# A minibinder against a putative secreted protein from Variovorax

## The starting design and how it sat

The starting design was an 83-residue minibinder, modelled against a putative secreted protein from an unclassified Variovorax (the sequence may cover just one domain). Every structure and outcome described here was predicted by computation, and none was measured.

Target sequence: MRKQVLAVLAATLLGSSAFAADNANVQVLANVQGTCKFLAAPDVNFGTLDPGAGGDVNAKTDVSFWCTKGANYTLNVGNGANFDSATTARRMKSATGDYIKYELSPVNASGIGTGRSTPLTFSMNALLRGSDYIDATVGEYQDTVQLTVTP

Starting binder sequence: MKKRYYVEVDVYDKNGDEVYEFELKNMKSLEEAKEESEKKLKEFGITLKNIGVQANIANIIPVKKDGKSYSVSTWTKEYEVED

This is the structural model for those sequences.
């Protein structure tokens, strides 16, 4: 049986010093901020109102926005430019200064952001009651409603 | 520390396409940021009352330009700088 002899190669460098290693740690830090931004808010359009029909009218919009993934948000719907505080009613206004009341629902929402690449949708219904338009003065009516989202 | 404001303003058409945008940096107050945003929108032909400019809040508001529907989206950031 041949016994294998382990040959230890002697280093040719006489007087070798111990390795002098100097190490430092650098922290790499970041903070991902809670941010929200709107992308689209299509108009709510009741269309042509016919007092002869007199039925309630619904119209919808889907508002697009995003919030940072994992961020809590609140969304609020403003009262509109023609809000009547005495009756707590949103109104559209004509060029002649006449009003038609309308309702929005929902007027708030909350949730958790899904990131910039995965937009969220806030779906809102507007209701126009027959009793509010059957005696309205002829003309075009509008209102401007601001939406707000807070991260 | 002093506070400063950044505002990004985007204008979307009815199809959701961006048709105008600008940003304002190093605003010294929310009122300045609001006034400058309204001024730049007016240069584009949009007169807007009470543009939403609040610290760390986003807003969107419908507007009309030349009889066509658009939306103005604002995003405002508050940050601090050294004195």
């Amino acid at each position: 049986m041949r016994k294998q002899v382990l040959a230890v190669l002697a280093a040719t460098l006489l007087g070798s010093s111990a390795f002098a290693a100097d190490n430092a740690n650098v922290q790499v830090l970041a903070n991902v901020q809670g941010t929200c931004k709107f992308l689209a808010a299509p108009d709510v359009n009741f269309g042509t109102l016919d007092p002869g029909a007199g039925g309630d009218v619904n119209a919808k919009t889907d508002v697009s926005f995003w919030c940072t993934k994992g961020a809590n948000y609140t969304l609020n719907v403003g009262n509109g430019a023609n809000f009547d505080s005495a009756t707590t009613a949103r109104r559209m206004k004509s060029a002649t200064g006449d009003y038609i009341k309308y309702e929005l629902s929902p007027v708030n929402a909350s949730g958790i952001g899904t990131g910039r690449s995965t937009p969220l949708t806030f779906s809102m219904n507007a209701l126009l009651r027959g009793s509010d338009y059957i005696d309205a003065t002829v003309g075009e009516y509008q209102d401007t409603v601001q939406l707000t989202v807070t991260p | 520390m002093k506070k400063r404001y950044y505002v990004e303003v985007d204008v979307y058409d009815k199809n959701g396409d961006e048709v105008y945008e600008f940003e304002l940096k190093n605003m010294k107050s929310l009122e300045e940021a609001k006034e400058e945003s309204e001024k730049k929108l007016k240069e584009f032909g949009i007169t807007l009352k009470n543009i939403g400019v609040q610290a760390n809040i986003a807003n969107i508001i419908p507007v009309k330009k030349d009889g066509k529907s658009y939306s103005v989206s604002t995003w405002t950031k508050e940050y601090e700088v050294e004195d």

The binder's third strand lay alongside a target strand, with backbone hydrogen bonds from binder Ala58 to target Val149 and from binder Ile60 to target Leu147. Ile60 also rested against target Phe38, Ala40 and Ala41. Binder Asn59 hydrogen-bonded to target Gln146 and Thr148, while binder Ile61 and Pro62 met target Thr144.

On the binder's first strand, Glu8 and Asp10 formed salt bridges with target Lys37, and Tyr12 leaned on target Leu39. On its fourth strand, Ser69, Ser71 and Ser73 hydrogen-bonded to target Asp43 and the backbones of Ala41 and Phe38, respectively, and binder Trp75 lay against target Thr35.

Each round applied swaps to the current lead, meaning the best binder so far, and was judged against it.

## The paired strand and its surroundings

Round 1 combined Ala58Tyr with Ile60Leu and ranked lower than the starting design. Both original residues had bonded to the target's backbone, and the variant could not be placed reliably. A tyrosine ring may have been too bulky so near the paired strands, but this round did not separate the swaps.

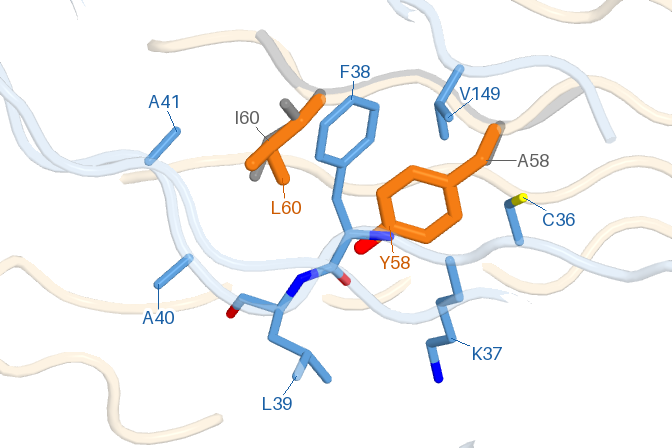
Ala58Tyr and Ile60Leu are overlaid on the earlier pose near target Cys36, Phe38, Ala41 and Val149, with old side chains in gray, new ones in orange and target residues in blue. These views use one predicted model apiece and draw its polar contacts as dashes; only those that persist from model to model count as bonds in the text.

In round 2, Gln54Leu, Ile57Lys and Lys64Ala gave a predicted loss. The original residues had only grazed the target: Gln54 at target Gln146, Ile57 along target Thr148 to Thr150, and Lys64 at target Gln142. No dependable binding mode emerged for the variant, and such light contacts did not explain why.

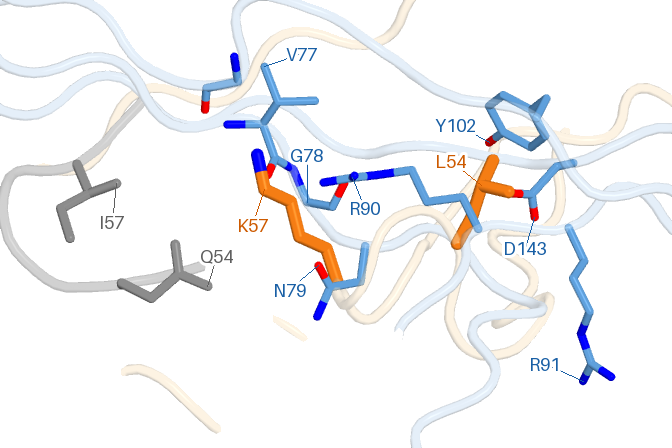
Ile57Lys and Gln54Leu are overlaid on the earlier pose, with target Val77, Asn79, Arg90, Arg91 and Tyr102 among the residues drawn.

Asn59Gln and Ile60Lys, paired in round 3, underperformed in silico. Asn59 had hydrogen-bonded to target Gln146 and Thr148, and Ile60 had covered the nonpolar patch around target Phe38. The variant's position was uncertain. Burying a charged lysine on that patch would probably be costly, although the longer side chain at 59 may also have contributed.

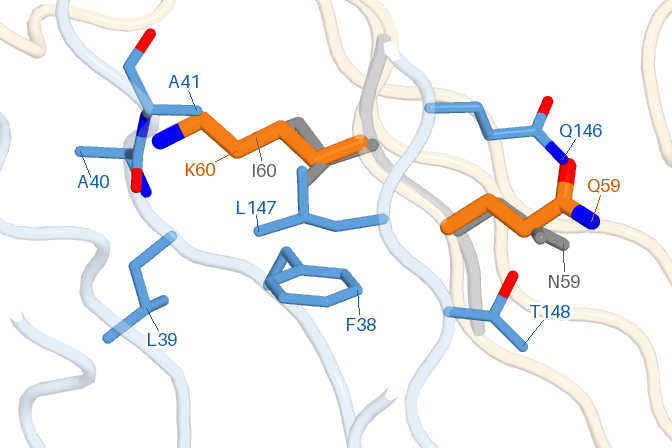
Asn59Gln and Ile60Lys are superimposed on the earlier pose beside target Phe38, Ala40, Gln146 and Thr148.

Round 4 introduced Glu8Lys and Ala58Ile, and predicted binding was reduced. The first swap turned an acidic partner of target Lys37 into a like charge, and the second put a branched side chain where the binder backbone met target Val149. Repulsion and crowding were both plausible, but there was no trustworthy complex in which to check them.

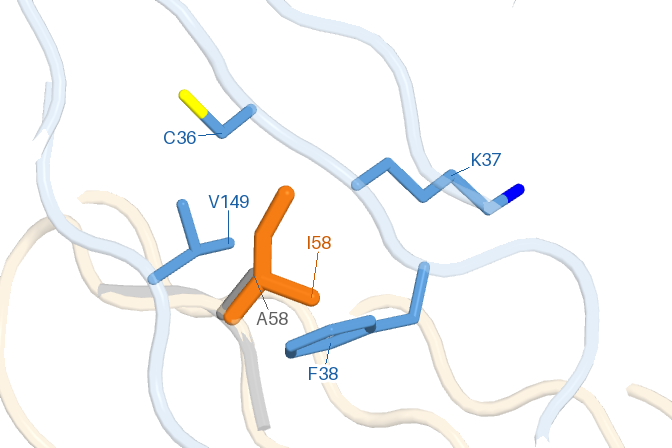
Ala58Ile is overlaid on the earlier pose near target Cys36, Lys37, Phe38 and Val149.

With Ile51Thr, Asn56Thr and Ala58Met, round 5 ranked lower. Binder Ile51, in a loop, had made no lasting target contact, and Asn56 had only brushed target Gln33 and Pro151. The variant found no clear placement. Methionine might have crowded the strand pairing, though its effect was not isolated.

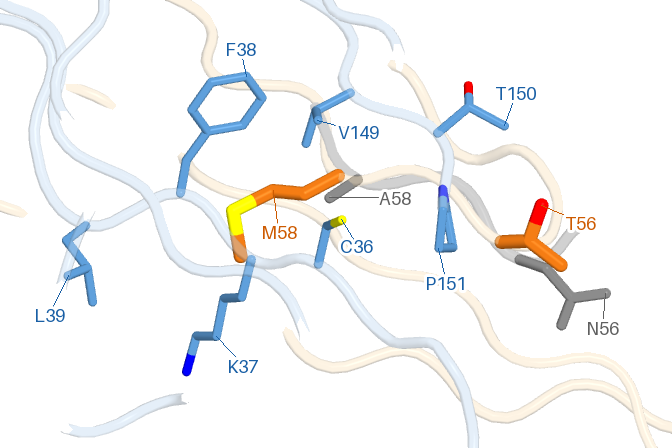
Ala58Met and Asn56Thr are set on the earlier pose beside target Cys36, Phe38, Val149 and Pro151.

Round 6 tested Ile60Leu alone and produced a predicted loss. Isoleucine had sat against target Phe38, Ala40 and Ala41, whereas with leucine the docking became uncertain. The two are equal in size, so shape probably mattered in this background: isoleucine branches closer to the backbone and generally favors strands more.

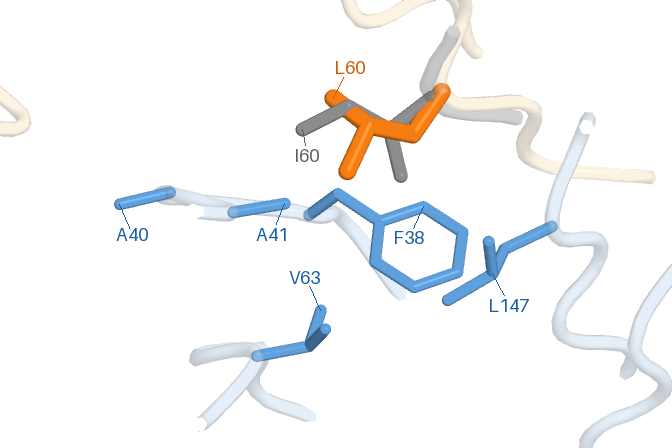
Ile60Leu is shown with target Phe38, Ala40, Ala41, Val63 and Leu147.

Ala58Asn, the only swap in round 7, underperformed in silico. Alanine had bonded through its backbone to target Val149, and the asparagine variant had no well-defined position on the target. Since asparagine has the same backbone groups, its larger, polar side chain was the likely difficulty.

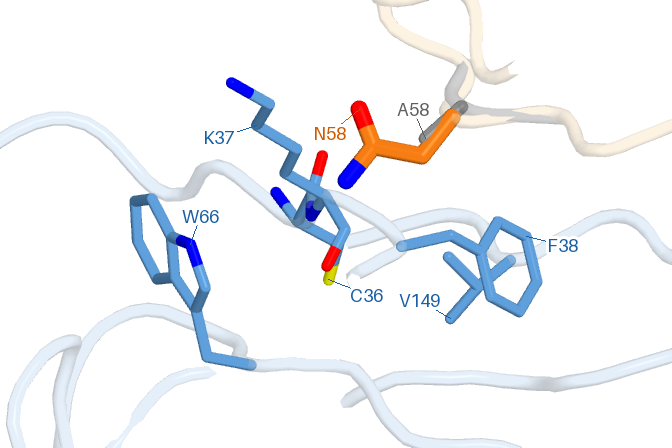
Ala58Asn is overlaid on the earlier pose among target Cys36, Phe38, Trp66 and Val149.

Round 8 brought together Asp10Leu, Tyr12Met and Ala58Gly, and predicted binding was reduced. The swaps removed an acid that had paired with target Lys37, the ring that had touched target Leu39, and the methyl group at binder position 58. Glycine may also have loosened the strand. The modelled complex was unreliable, and no single swap could be blamed.

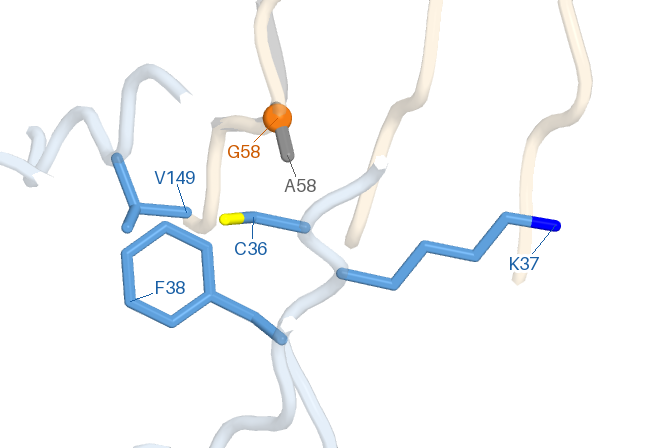
Ala58Gly is shown beside target Cys36, Lys37, Phe38 and Val149.

In round 9, Ala58Gln with Lys64Tyr ranked lower, leaving the starting design as the current lead. Lys64 had made only glancing contact with target Gln142, while Ala58 had been part of the strand pairing. Trouble fitting glutamine would agree with the asparagine result, but the variant was too poorly placed to show it.

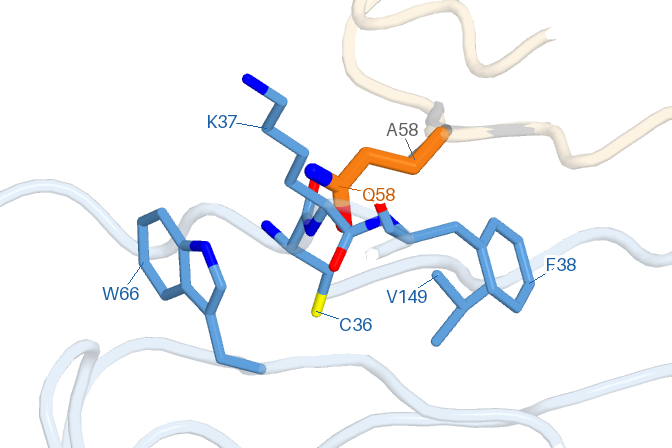
Ala58Gln is superimposed on the earlier pose near target Cys36, Phe38, Trp66 and Val149.

## Around target Thr148 and Lys37

Round 10 made the single swap Ile57Glu, which gave a predicted gain and became the current lead. Isoleucine had only skimmed target Thr148, Val149 and Thr150. Glutamate settled against Thr148, and neighboring binder Asn59 gained close contact with the same threonine. A long side chain with a polar tip may suit this surface, since its carbons can lie against threonine while its charge stays in water.

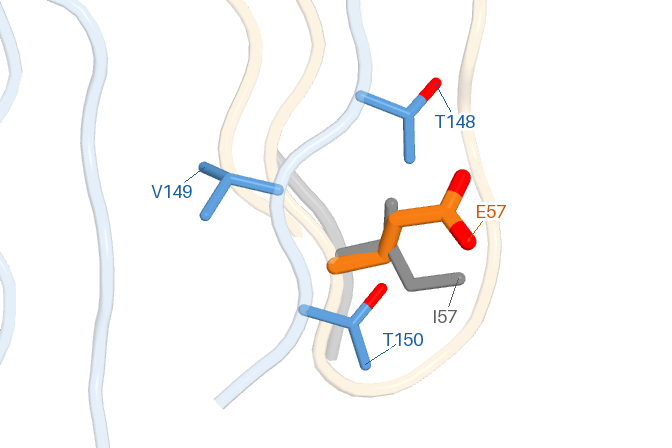
Ile57Glu is shown opposite target Thr148, Val149 and Thr150.

Adding Ala58Glu and Ser73Thr in round 11 caused a large predicted loss. In the current lead, Ala58 nestled against target Cys36 and Phe38 as well as bonding to Val149, and binder Ser73 hydrogen-bonded to the Phe38 backbone. The variant could not be docked with confidence. A charged group would be expected to fit badly in that snug, nonpolar spot, although the threonine could have shared responsibility.

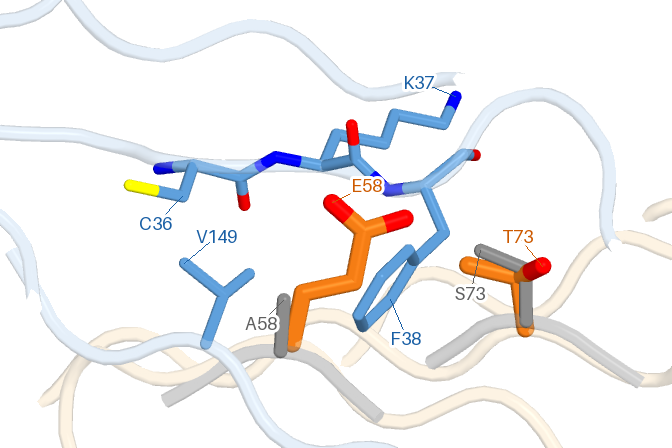
Ala58Glu and Ser73Thr are overlaid on the earlier pose with target Cys36, Lys37, Phe38 and Val149.

Round 12 tried Asn59Gln by itself, and the design ranked lower. Glutamine, an amide longer by one carbon, kept the hydrogen bonds and close contacts that asparagine had made with target Gln146 and Thr148. The contacts therefore did not account for the drop.

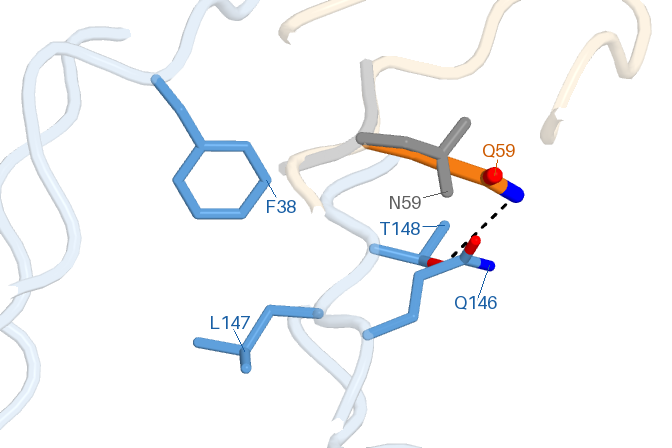
Asn59Gln is shown with target Phe38, Gln146, Leu147 and Thr148.

Glu8Arg reduced predicted binding in round 13. Glutamate had formed a salt bridge with target Lys37, and arginine instead brought a positive charge close to that lysine. Trading attraction for repulsion was the likely cause, consistent with the lysine tried at this position in round 4.

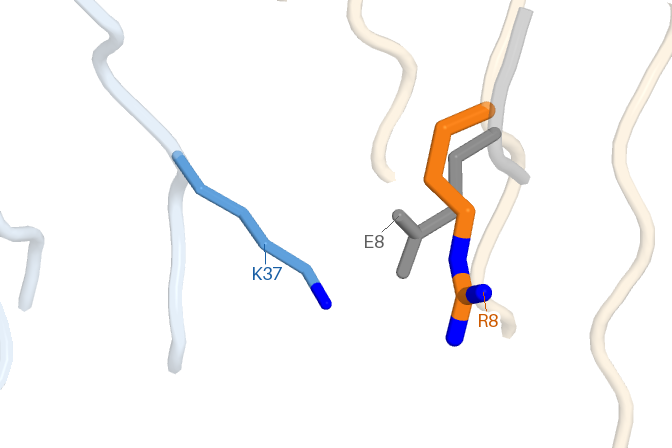
Glu8Arg is shown next to target Lys37.

## The Phe38 patch and the edge at target Gln33

Round 14 paired Ile60Leu with Lys77Gln and outperformed the current lead in silico, so both swaps were carried forward with Glu57. Leu60 kept the backbone bond to target Leu147 and the contact with Phe38, but its side chain now met Leu147 in place of Ala40 and Ala41. Where binder Lys77 had scarcely reached target Gln33, Gln77 lay against it and formed a hydrogen bond.

Elsewhere, binder Tyr12 gained contact with target Ala40, binder Glu57 with target Thr150, and binder Pro62 with target Val145. Packing was lost between binder Asn59 and target Thr148, and between binder Ile61 and target Thr144. Because Ile60Leu alone had ranked lower in round 6, Gln77 may have supplied the gain, or leucine may have fitted differently once Glu57 was present. No variant distinguished these readings.

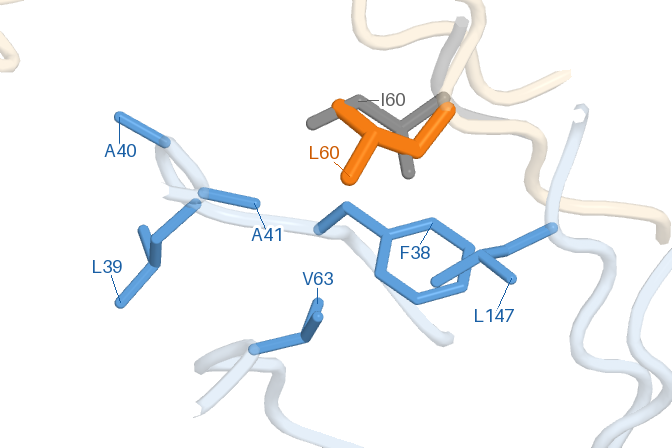
Ile60Leu is shown among target Phe38, Leu39, Ala40, Ala41, Val63 and Leu147.

## The polar face from target Gln146 to Thr150

In round 15, Glu57Asn ranked far lower than the current lead. Glutamate had stretched across target Thr148 and Thr150, and with asparagine no convincing complex was predicted. The swap both shortened the side chain and removed its charge, and either change could have mattered.

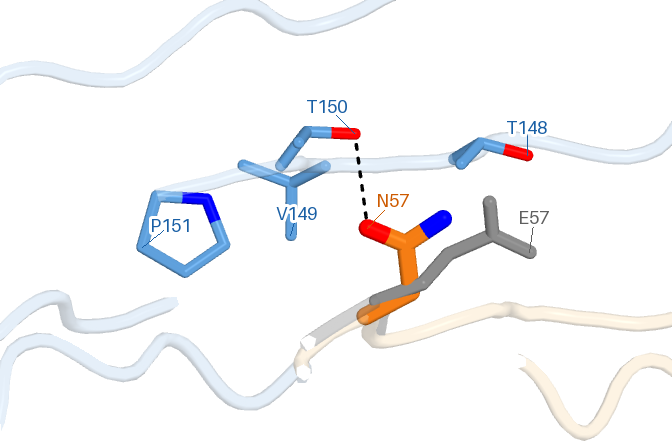
Glu57Asn is shown beside target Thr148, Val149, Thr150 and Pro151.

Round 16 combined Glu57Asp with Ser71Val, and predicted binding was sharply reduced. Binder Ser71 was by then only lightly touching target Ala41, while Glu57 lay against the target threonines. The variant's placement was unresolved. Aspartate retained the charge, which suggested that glutamate's reach or its better fit to a strand mattered, though the valine could not be excluded as a cause.

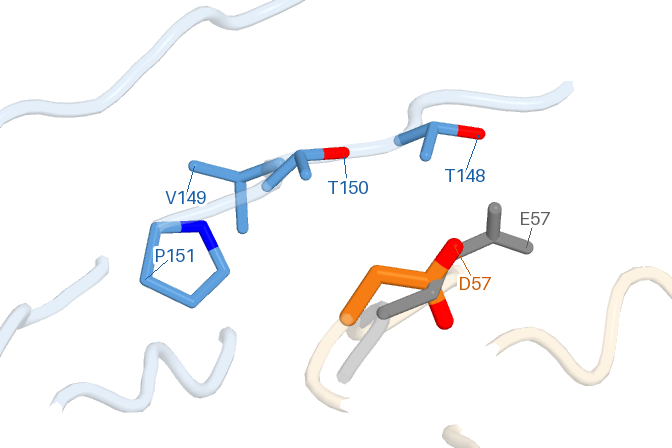
Glu57Asp is shown with target Thr148, Val149, Thr150 and Pro151.

Val7Ile, Phe44Gln and Asn59Gln improved predicted binding in round 17, and all were kept. Binder positions 7, on the first strand, and 44, on the helix, had no persistent target contact before or after. Gln59 gave up asparagine's hydrogen bonds to target Gln146 and Thr148 and merely brushed those residues, Phe38 and Leu147. These contacts did not explain the gain. Since Asn59Gln alone had ranked lower in round 12, an effect of the other swaps on the binder's own fold was possible, but untested.

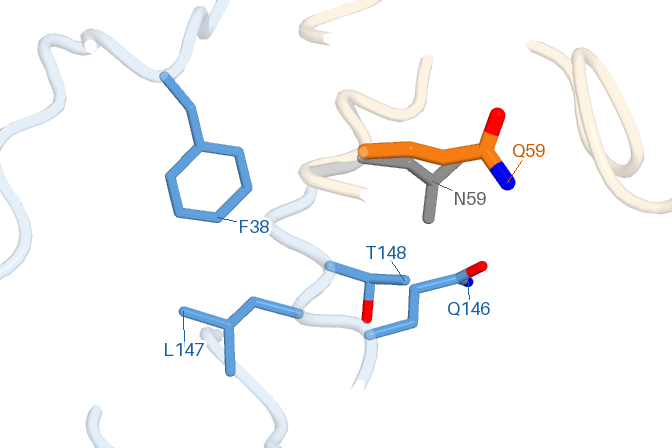
Asn59Gln is shown near target Phe38, Gln146, Leu147 and Thr148.

## The whole interface

The round 17 design was the best overall. It ranked far higher than the start, and its interface was predicted with confidence. It carried Val7Ile, Phe44Gln, Ile57Glu, Asn59Gln, Ile60Leu and Lys77Gln.

Final binder sequence: MKKRYYIEVDVYDKNGDEVYEFELKNMKSLEEAKEESEKKLKEQGITLKNIGVQANEAQLIPVKKDGKSYSVSTWTQEYEVED

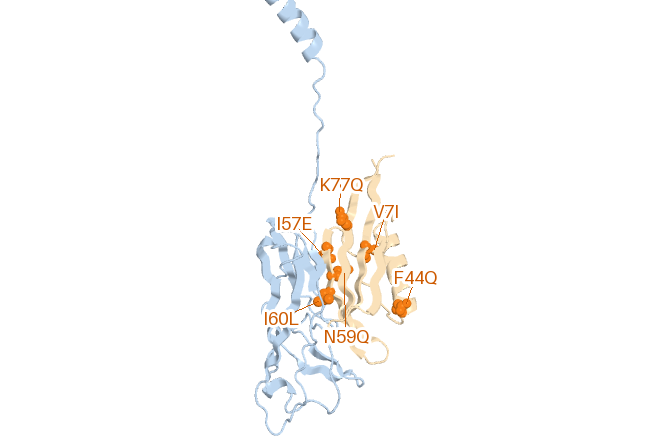
The final complex is shown with the target in pale blue, the binder in pale orange and the side chains that differ from the start as orange spheres.

The predictions favored a binder strand paired with target Val149 and Leu147 through the backbone of binder positions 58 and 60. At 58 they favored alanine, small enough to tuck against target Cys36 and Phe38. Every variant that replaced it ranked lower, although only asparagine was tested alone. Position 60 suited a branched, nonpolar side chain against target Phe38, with leucine accepted only alongside Glu57 and Gln77. Position 57 did best with glutamate lying across target Thr148 and Thr150, while the choice of amide at 59 was not settled.

Around that strand, the favored design kept acidic Glu8 and Asp10 beside target Lys37, aromatic Tyr12 on target Leu39 and Ala40, and Trp75 across target Gly34 to Lys37 and Pro151. Binder Ile61 and Pro62 covered target Thr144 to Gln146. Neutral polar side chains supplied hydrogen bonds, from binder Asn50, Ser69, Ser73 and Gln77 to target Gln146, Asp43, the Phe38 backbone and Gln33, respectively.

The predictions argued against a positive charge at binder position 8, anything larger than alanine at 58, and a shorter polar side chain at 57. On the weaker evidence of combined swaps, they also disfavored glycine at 58 and lysine at 57 or 60.